The patch of universal stress protein from Halostella that this minibinder covers is built around an exposed beta strand, with helices and a glycine-rich loop nearby. The 68-residue binder lays one of its own strands alongside the target's and rests a helix next to it.

Target sequence (possibly one domain of the protein): MLYLVGTDSVHTSADICDYLESRLDGDDVVGIAVVESGGGTAERDRREALNVLRVRLSAVATVGTAVRNGTVAEELREAIAERDADELVVCSRRGGPGANLGPGGSVGDLIADPPLPVTVVPRSP

Starting binder: SNRVVLEQGGKIVTVPADLDTALEVLEYLPLFPVKIYAGRAEKDFAEKVVREFRKYSKKKREIEIIVQ

Computed backbone of the complex, before any changes:
């Protein structure tokens, strides 16, 4: 299966890995982090988040990563279609900064009207 | 396997057996009825999710638990 992972931080990536690490067995993972605004600092933070996925999941999966620019929900929908992903994995907004499940152009739009199966992983405090 | 599947209008969201995450997801789902698919090991968790949701949700929602 091809899992598309949406992440925005090292913390989010770690929580997603805590869930996926025991569930993957030679699957494909593509990590997507979206830069909505900000300069090179935001892009660096996103690349660090994606590196957590590569470091932690490469023993159990084939891991690719990409940084995209735009609105989180729009870029994730596009990446899902472009990669022909089988499942989206994202983290809840409770317990930390980062992902927002609320309405609008956030991850919440994908949960409310998913184009594919979505898994929402708990966020640690 | 320590998770439940929430289904609305043929679309699915999977949640690990974490009460707060399941309640958060249920609050965002717009379509009714919502079905919660649970294995036998997750039946009590699914029932707890529905009970807690109905205590605090302002929205009247039909939710059905399907034990597999």
């Amino acid at each position: 299966m091809l899992y598309l992972v949406g992440t925005d931080s090292v913390h989010t990536s770690a929580d997603i890995c805590d869930y996926l690490e025991s569930r993957l067995d030679g699957d494909d993972v593509v990590g997507i982090a979206v830069v909505e605004s900000g300069g090179g600092t935001a892009e660096r933070d996103r690349r660090e988040a994606l590196n957590v996925l590569r470091v932690r999941l490469s023993a159990v999966a084939t891991v690719g990563t990409a940084v995209r620019n735009g609105t989180v929900a729009e870029e994730l929908r596009e990446a899902i279609a472009e990669r022909d992903a089988d499942e989206l994995v994202v983290c809840s907004r409770r317990g930390g900064p980062g992902a927002n499940l609320g309405p609008g152009g956030s991850v919440g739009d994908l949960i409310a009207d998913p184009p594919l199966p979505v898994t929402v992983v708990p966020r640690s405090p | 396997s320590n998770r439940v599947v929430l289904e609305q209008g043929g679309k699915i969201v999977t949640v690990p057996a974490d009460l707060d995450t399941a309640l958060e997801v249920l609050e965002y789902l717009p379509l009714f009825p919502v079905k919660i698919y649970a294995g036998r090991a997750e039946k009590d968790f699914a029932e707890k999710v529905v009970r807690e949701f109905r205590k605090y949700s302002k929205k009247k929602r039909e939710i059905e638990i399907i034990v597999q």

Every structure and binding effect here comes from computation, not experiment. Each mutant is built on and compared with the reference, the best design so far, and its swaps are dropped unless it takes over that role. Residues belong to the binder unless assigned to the target.

What does p.Asp18Phe + p.Asp20Glu + p.Glu24Leu do?

Result: Predicted affinity falls. Phe18 lies against target Pro122 as the aspartate did, and Glu20 makes no lasting contact. In the binder's first helix, Leu24 still touches target Leu101 but cannot reproduce the glutamate's hydrogen bond to the backbone of target Arg93, a plausible cost.

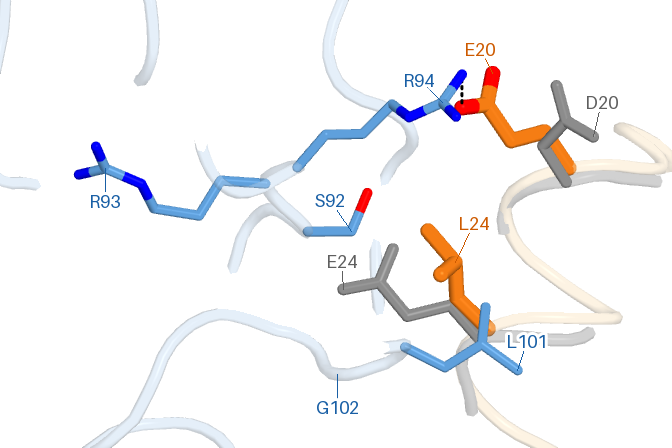
p.Glu24Leu and p.Asp20Glu near target Arg93, Arg94 and Leu101, with old side chains gray, new ones orange and target residues blue. These views use one predicted model apiece and draw its polar contacts as dashes; the description keeps to bonds found in a majority of the models.

How does p.Gln8Thr + p.Val13Ile + p.Tyr28Asn fare?

Result: This mutant is predicted to diminish binding. In the reference, Gln8 on the first strand hydrogen-bonds to the backbone of target Ala112, Val13 grazes the target, and Tyr28 leans on target Leu101. The mutant cannot be placed reliably, so its contacts offer no explanation.

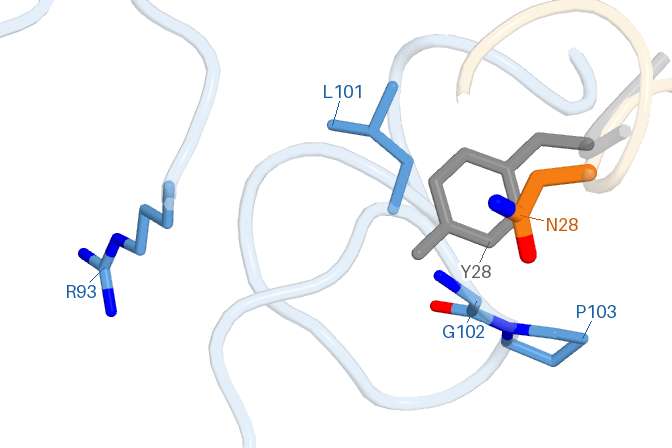
p.Tyr28Asn beside target Arg93, Leu101 and Pro103.

What about p.Gln8Val alone?

Result: Predicted affinity falls steeply, and the binder's position is again uncertain. Valine branches close to the backbone and cannot form the side-chain hydrogen bond to target Ala112, but this mutant cannot tell us whether shape or polarity matters.

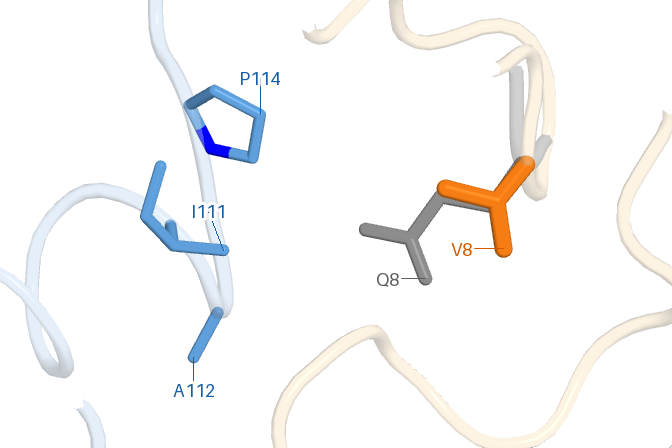
p.Gln8Val with target Ile111, Ala112 and Pro114.

What comes of p.Gln8Lys + p.Glu24Asp + p.Leu29Ala?

Result: Binding is predicted to weaken. Lys8 finds no steady partner, while Ala29 only brushes target Ile111, as leucine did. Asp24 keeps its charge but trades target Arg93 and Leu101 for Pro97, hinting that reach matters here.

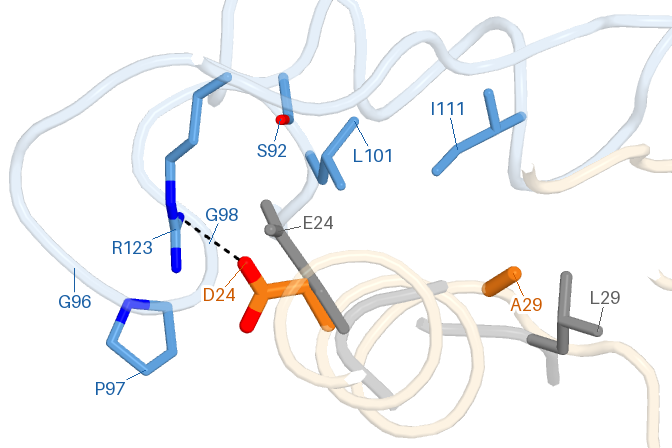
p.Glu24Asp and p.Leu29Ala among target Pro97, Leu101 and Ile111.

And p.Gln8Ala?

Result: Predicted affinity is essentially unchanged, and the reference stays. Ala8 gives up the bond to target Ala112, Glu24 loses its bond to target Arg93, and the backbone of Ser1 gains one to target Arg23. The glutamine's bond therefore looks dispensable, and valine's trouble may lie in its shape.

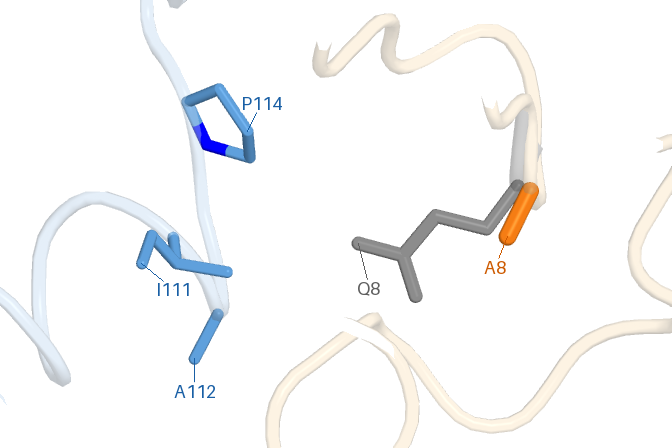
p.Gln8Ala next to target Ile111, Ala112 and Pro114.

What happens with p.Ser1Asp + p.Thr14Ser + p.Asp18Trp?

Result: The combination is predicted to diminish binding. Position 1 still skims target Arg23, and Trp18 still meets target Pro122. On the pairing strand, Ser14 retains the backbone bonds to target Val118 and Val120 and the contact with Thr119. The visible losses lie elsewhere, in the hydrogen bonds of Gln8 and Glu24.

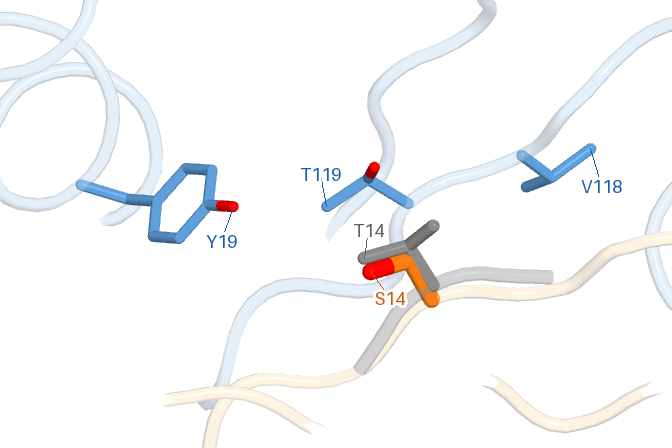
p.Thr14Ser opposite target Tyr19, Val118 and Thr119.

Where does p.Gln8Val + p.Lys11Gly + p.Leu29Asp lead?

Result: Predicted affinity drops. Lys11, on the pairing strand, had a salt bridge to target Asp113 and both hydrogen-bonded to and rested on target Pro114. Glycine leaves only a faint touch on that proline. Val8 and Val13 now settle against it, and Asp29 grazes target Ala112, but these contacts may not make up for the lysine.

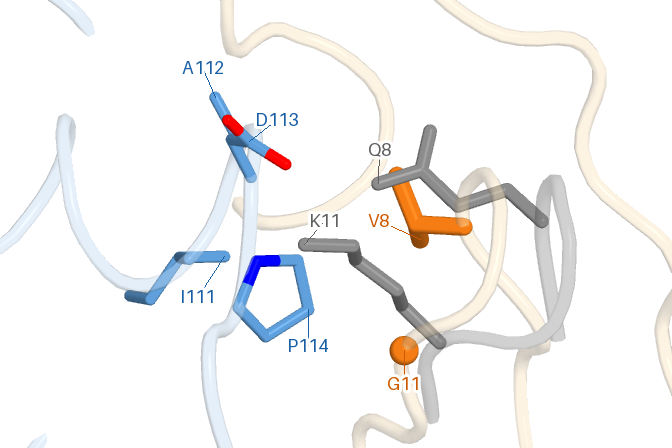
p.Gln8Val and p.Lys11Gly by target Ala112, Asp113 and Pro114.

What is the effect of p.Ile12Met + p.Glu24Gly + p.Tyr28Asp?

Result: Weaker binding is predicted. Met12 preserves the backbone pairing with target Val118. Gly24 loses target Arg93 and scarcely reaches Leu101, while Asp28 shifts from target Leu101 to Gly102 and Pro103. The helix probably holds this loop less well, and glycine also tends to destabilize helices.

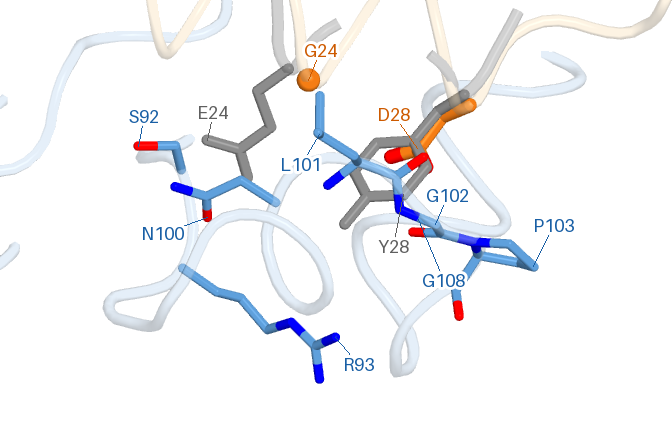
p.Tyr28Asp and p.Glu24Gly facing target Arg93, Leu101, Gly102 and Pro103.

How does p.Arg3Glu + p.Ile12Leu + p.Asp18His compare?

Result: These swaps are predicted to boost binding, and the mutant becomes the reference. On the first strand, Arg3 hydrogen-bonded to target Tyr19 but put a positive charge near target Arg23. Glu3 keeps the hydrogen bond and turns that repulsion into a salt bridge, the likeliest source of the gain, though it is not tested alone.

Leu12 and His18 maintain their predecessors' contacts with target Val118 and Pro122. Tyr28 leaves target Leu101 and now lies on target Gly108 and Ile111.

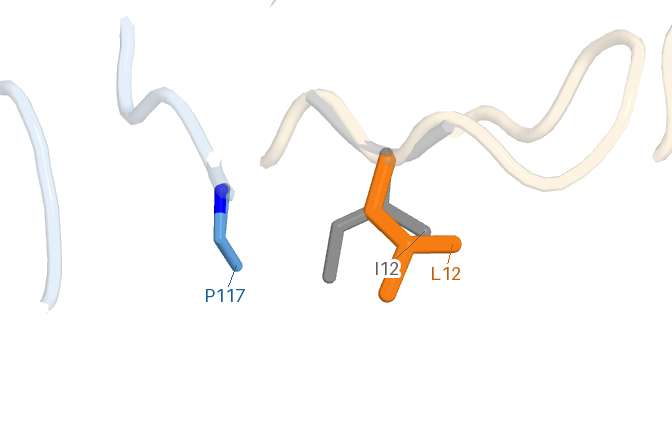
p.Ile12Leu beside target Pro117.

What follows from p.Glu3Gln + p.Thr14Tyr + p.Tyr28Asn?

Result: Predicted affinity falls. Neutral Gln3 holds target Tyr19 but forfeits the salt bridge, and the smaller Asn28 lets go of target Gly108 and Ile111. Tyr14 keeps the strand pairing and adds contacts with target Glu87 and Pro117, apparently too little to compensate.

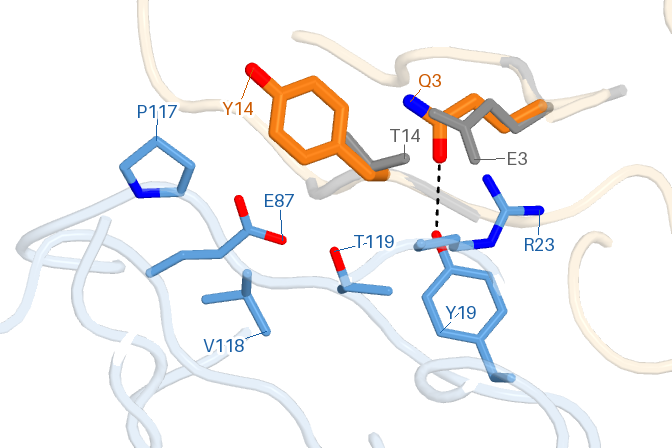
p.Thr14Tyr and p.Glu3Gln with target Tyr19, Arg23, Glu87, Pro117 and Thr119.

What does p.Glu3His + p.Leu12Ile + p.Gly39Ser bring?

Result: A large loss of binding is predicted. His3 engages neither Tyr19 nor Arg23 of the target, which may be the main cost. Ile12 stays paired with target Val118 and adds a contact with Pro117, while position 39 remains off the interface. Tyr28 also slides from target Ile111 to Ala112.

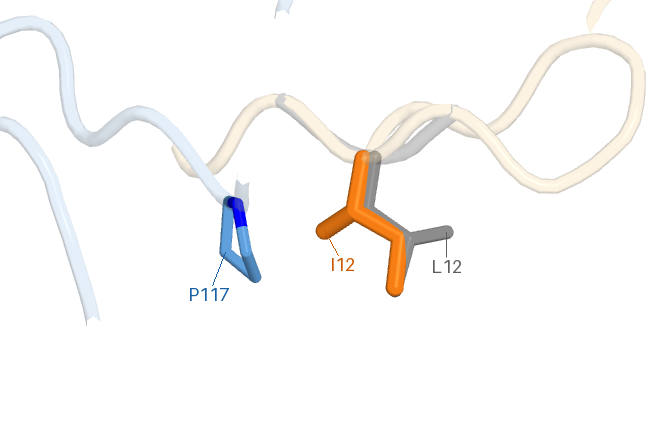
p.Leu12Ile next to target Pro117.

How about p.Gln8Pro?

Result: Predicted affinity falls sharply, and no dependable model of the complex emerges. Proline removes the glutamine's bond to target Ala112, but so did alanine. More likely its rigid ring and missing backbone NH disturb the binder's first strand.

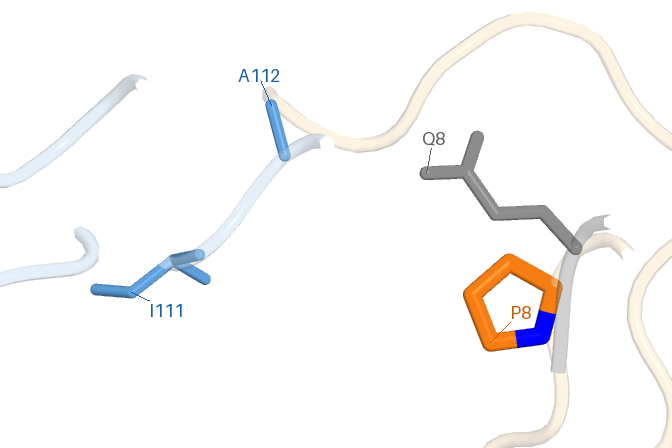
p.Gln8Pro near target Ile111 and Ala112.

What happens under p.Glu3Asp + p.Lys11Trp + p.Tyr28Ile?

Result: This set is predicted to diminish binding greatly. Asp3 keeps the links to target Tyr19 and Arg23, Trp11 extends from target Pro114 to Pro115, and Ile28 holds target Ile111 while exchanging Gly108 for Pro103. Gln8 loses its bond, and Thr21 leaves target Pro122. These modest shifts do not clearly explain so large a drop.

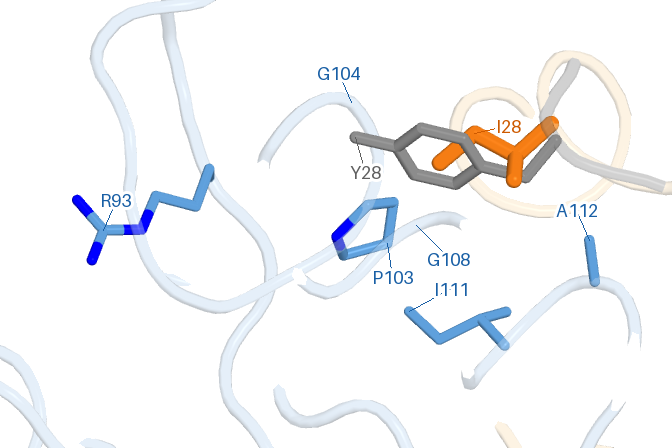
p.Tyr28Ile among target Pro103, Gly108 and Ile111.

And p.Lys11Phe + p.Val15Ile + p.Tyr28Trp?

Result: Here predicted affinity plunges. Phe11 stays on target Pro114 but carries no charge, and Ile15 is as marginal on target Val120 as valine was. Trp28 abandons target Gly108 and Ile111 for Pro97, so the larger ring may not fit where tyrosine sits.

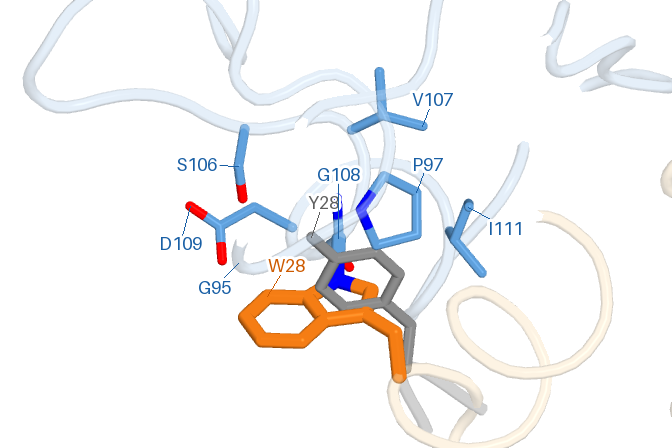
p.Tyr28Trp with target Pro97, Gly108 and Ile111.

What does p.Arg61Leu do?

Result: Predicted affinity rises, making this the new reference. Neither side chain at this loop position has lasting contact with the target, and Gln8 even loses its bond to target Ala112. The contacts do not account for the gain, which might arise within the binder's own fold.

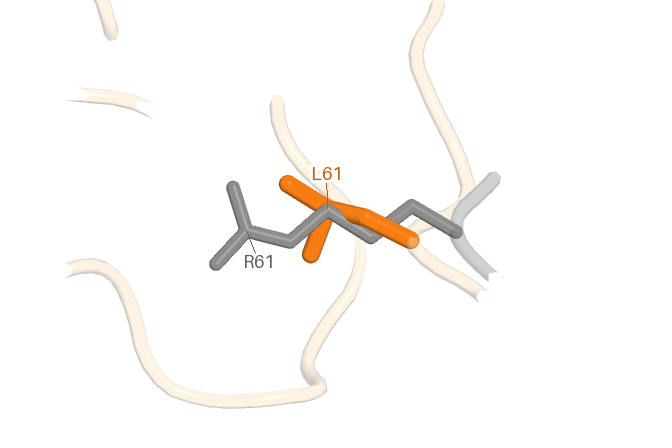
p.Arg61Leu, with the earlier binder overlaid on the mutant's pose and no target residue close enough to draw.

How does p.Ile36Leu + p.Asp44Arg + p.Lys58Pro fare?

Result: Binding is predicted to decline, even though Gln8 regains its bond to target Ala112. The swaps sit in the third strand, the second helix and a loop, with no steady target contact before or after, so any cause is presumably indirect.

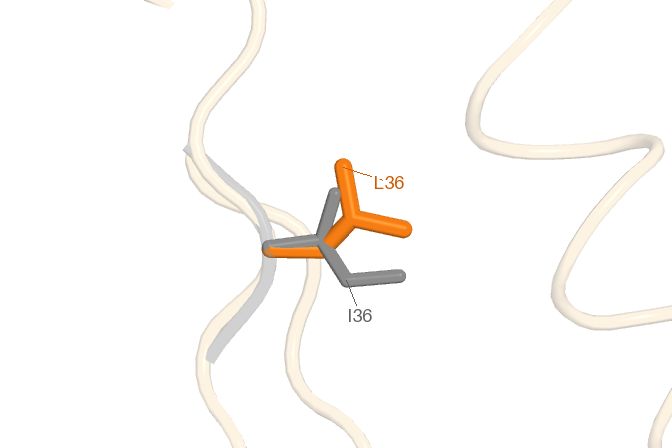
p.Ile36Leu, with no target residue near enough to be shown.

What is the effect of p.Lys11Ser?

Result: The swap is predicted to diminish binding. Ser11 still touches target Pro114, and Leu12 picks up target Pro117, but the salt bridge to target Asp113 disappears. As a lone swap, it is the clearest sign that a long, positive side chain suits this spot.

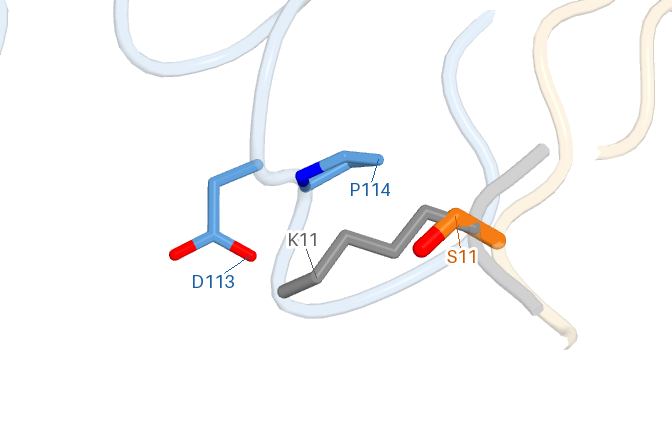
p.Lys11Ser beside target Asp113 and Pro114.

The best design overall carries p.Arg3Glu + p.Ile12Leu + p.Asp18His + p.Arg61Leu. Its interface is modelled with confidence, and it is predicted to bind far better than the start.

Final binder: SNEVVLEQGGKLVTVPAHLDTALEVLEYLPLFPVKIYAGRAEKDFAEKVVREFRKYSKKKLEIEIIVQ

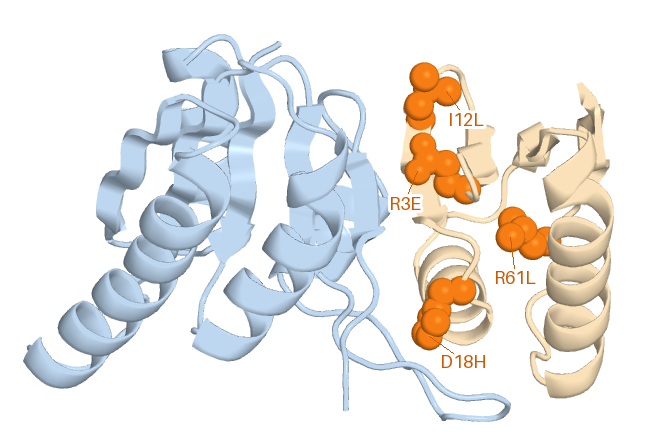
The final complex, with the target pale blue, the binder pale orange and side chains that differ from the start as orange spheres.

So what does this target want? The predictions favor a strand whose backbone pairs with target Val118 and Val120 through positions 12 and 14, a pairing that survives several side-chain changes. Complementary charges flank it: glutamate at 3 for target Tyr19 and Arg23, and lysine at 11 for target Asp113 and Pro114. Pro16, His18 and Thr21 cover target Pro122, while Val13, Val25 and Leu29 give target Ile111 nonpolar company.

On the helix, the predictions favor glutamate at 24, long and polar enough to reach the backbone of target Arg93 and Arg94, and tyrosine at 28 against target Gly108 and Ile111. Both preferences rest on combined swaps. Leucine is favored over arginine at 61, for reasons the interface does not reveal.

The predictions argue against valine or proline at 8, a positive or neutral residue at 3, removing the charge at 11, and shortening the side chain at 24. Extra bulk is no shortcut either, since every mutant that introduces phenylalanine, tyrosine or tryptophan is predicted to bind less well than its reference.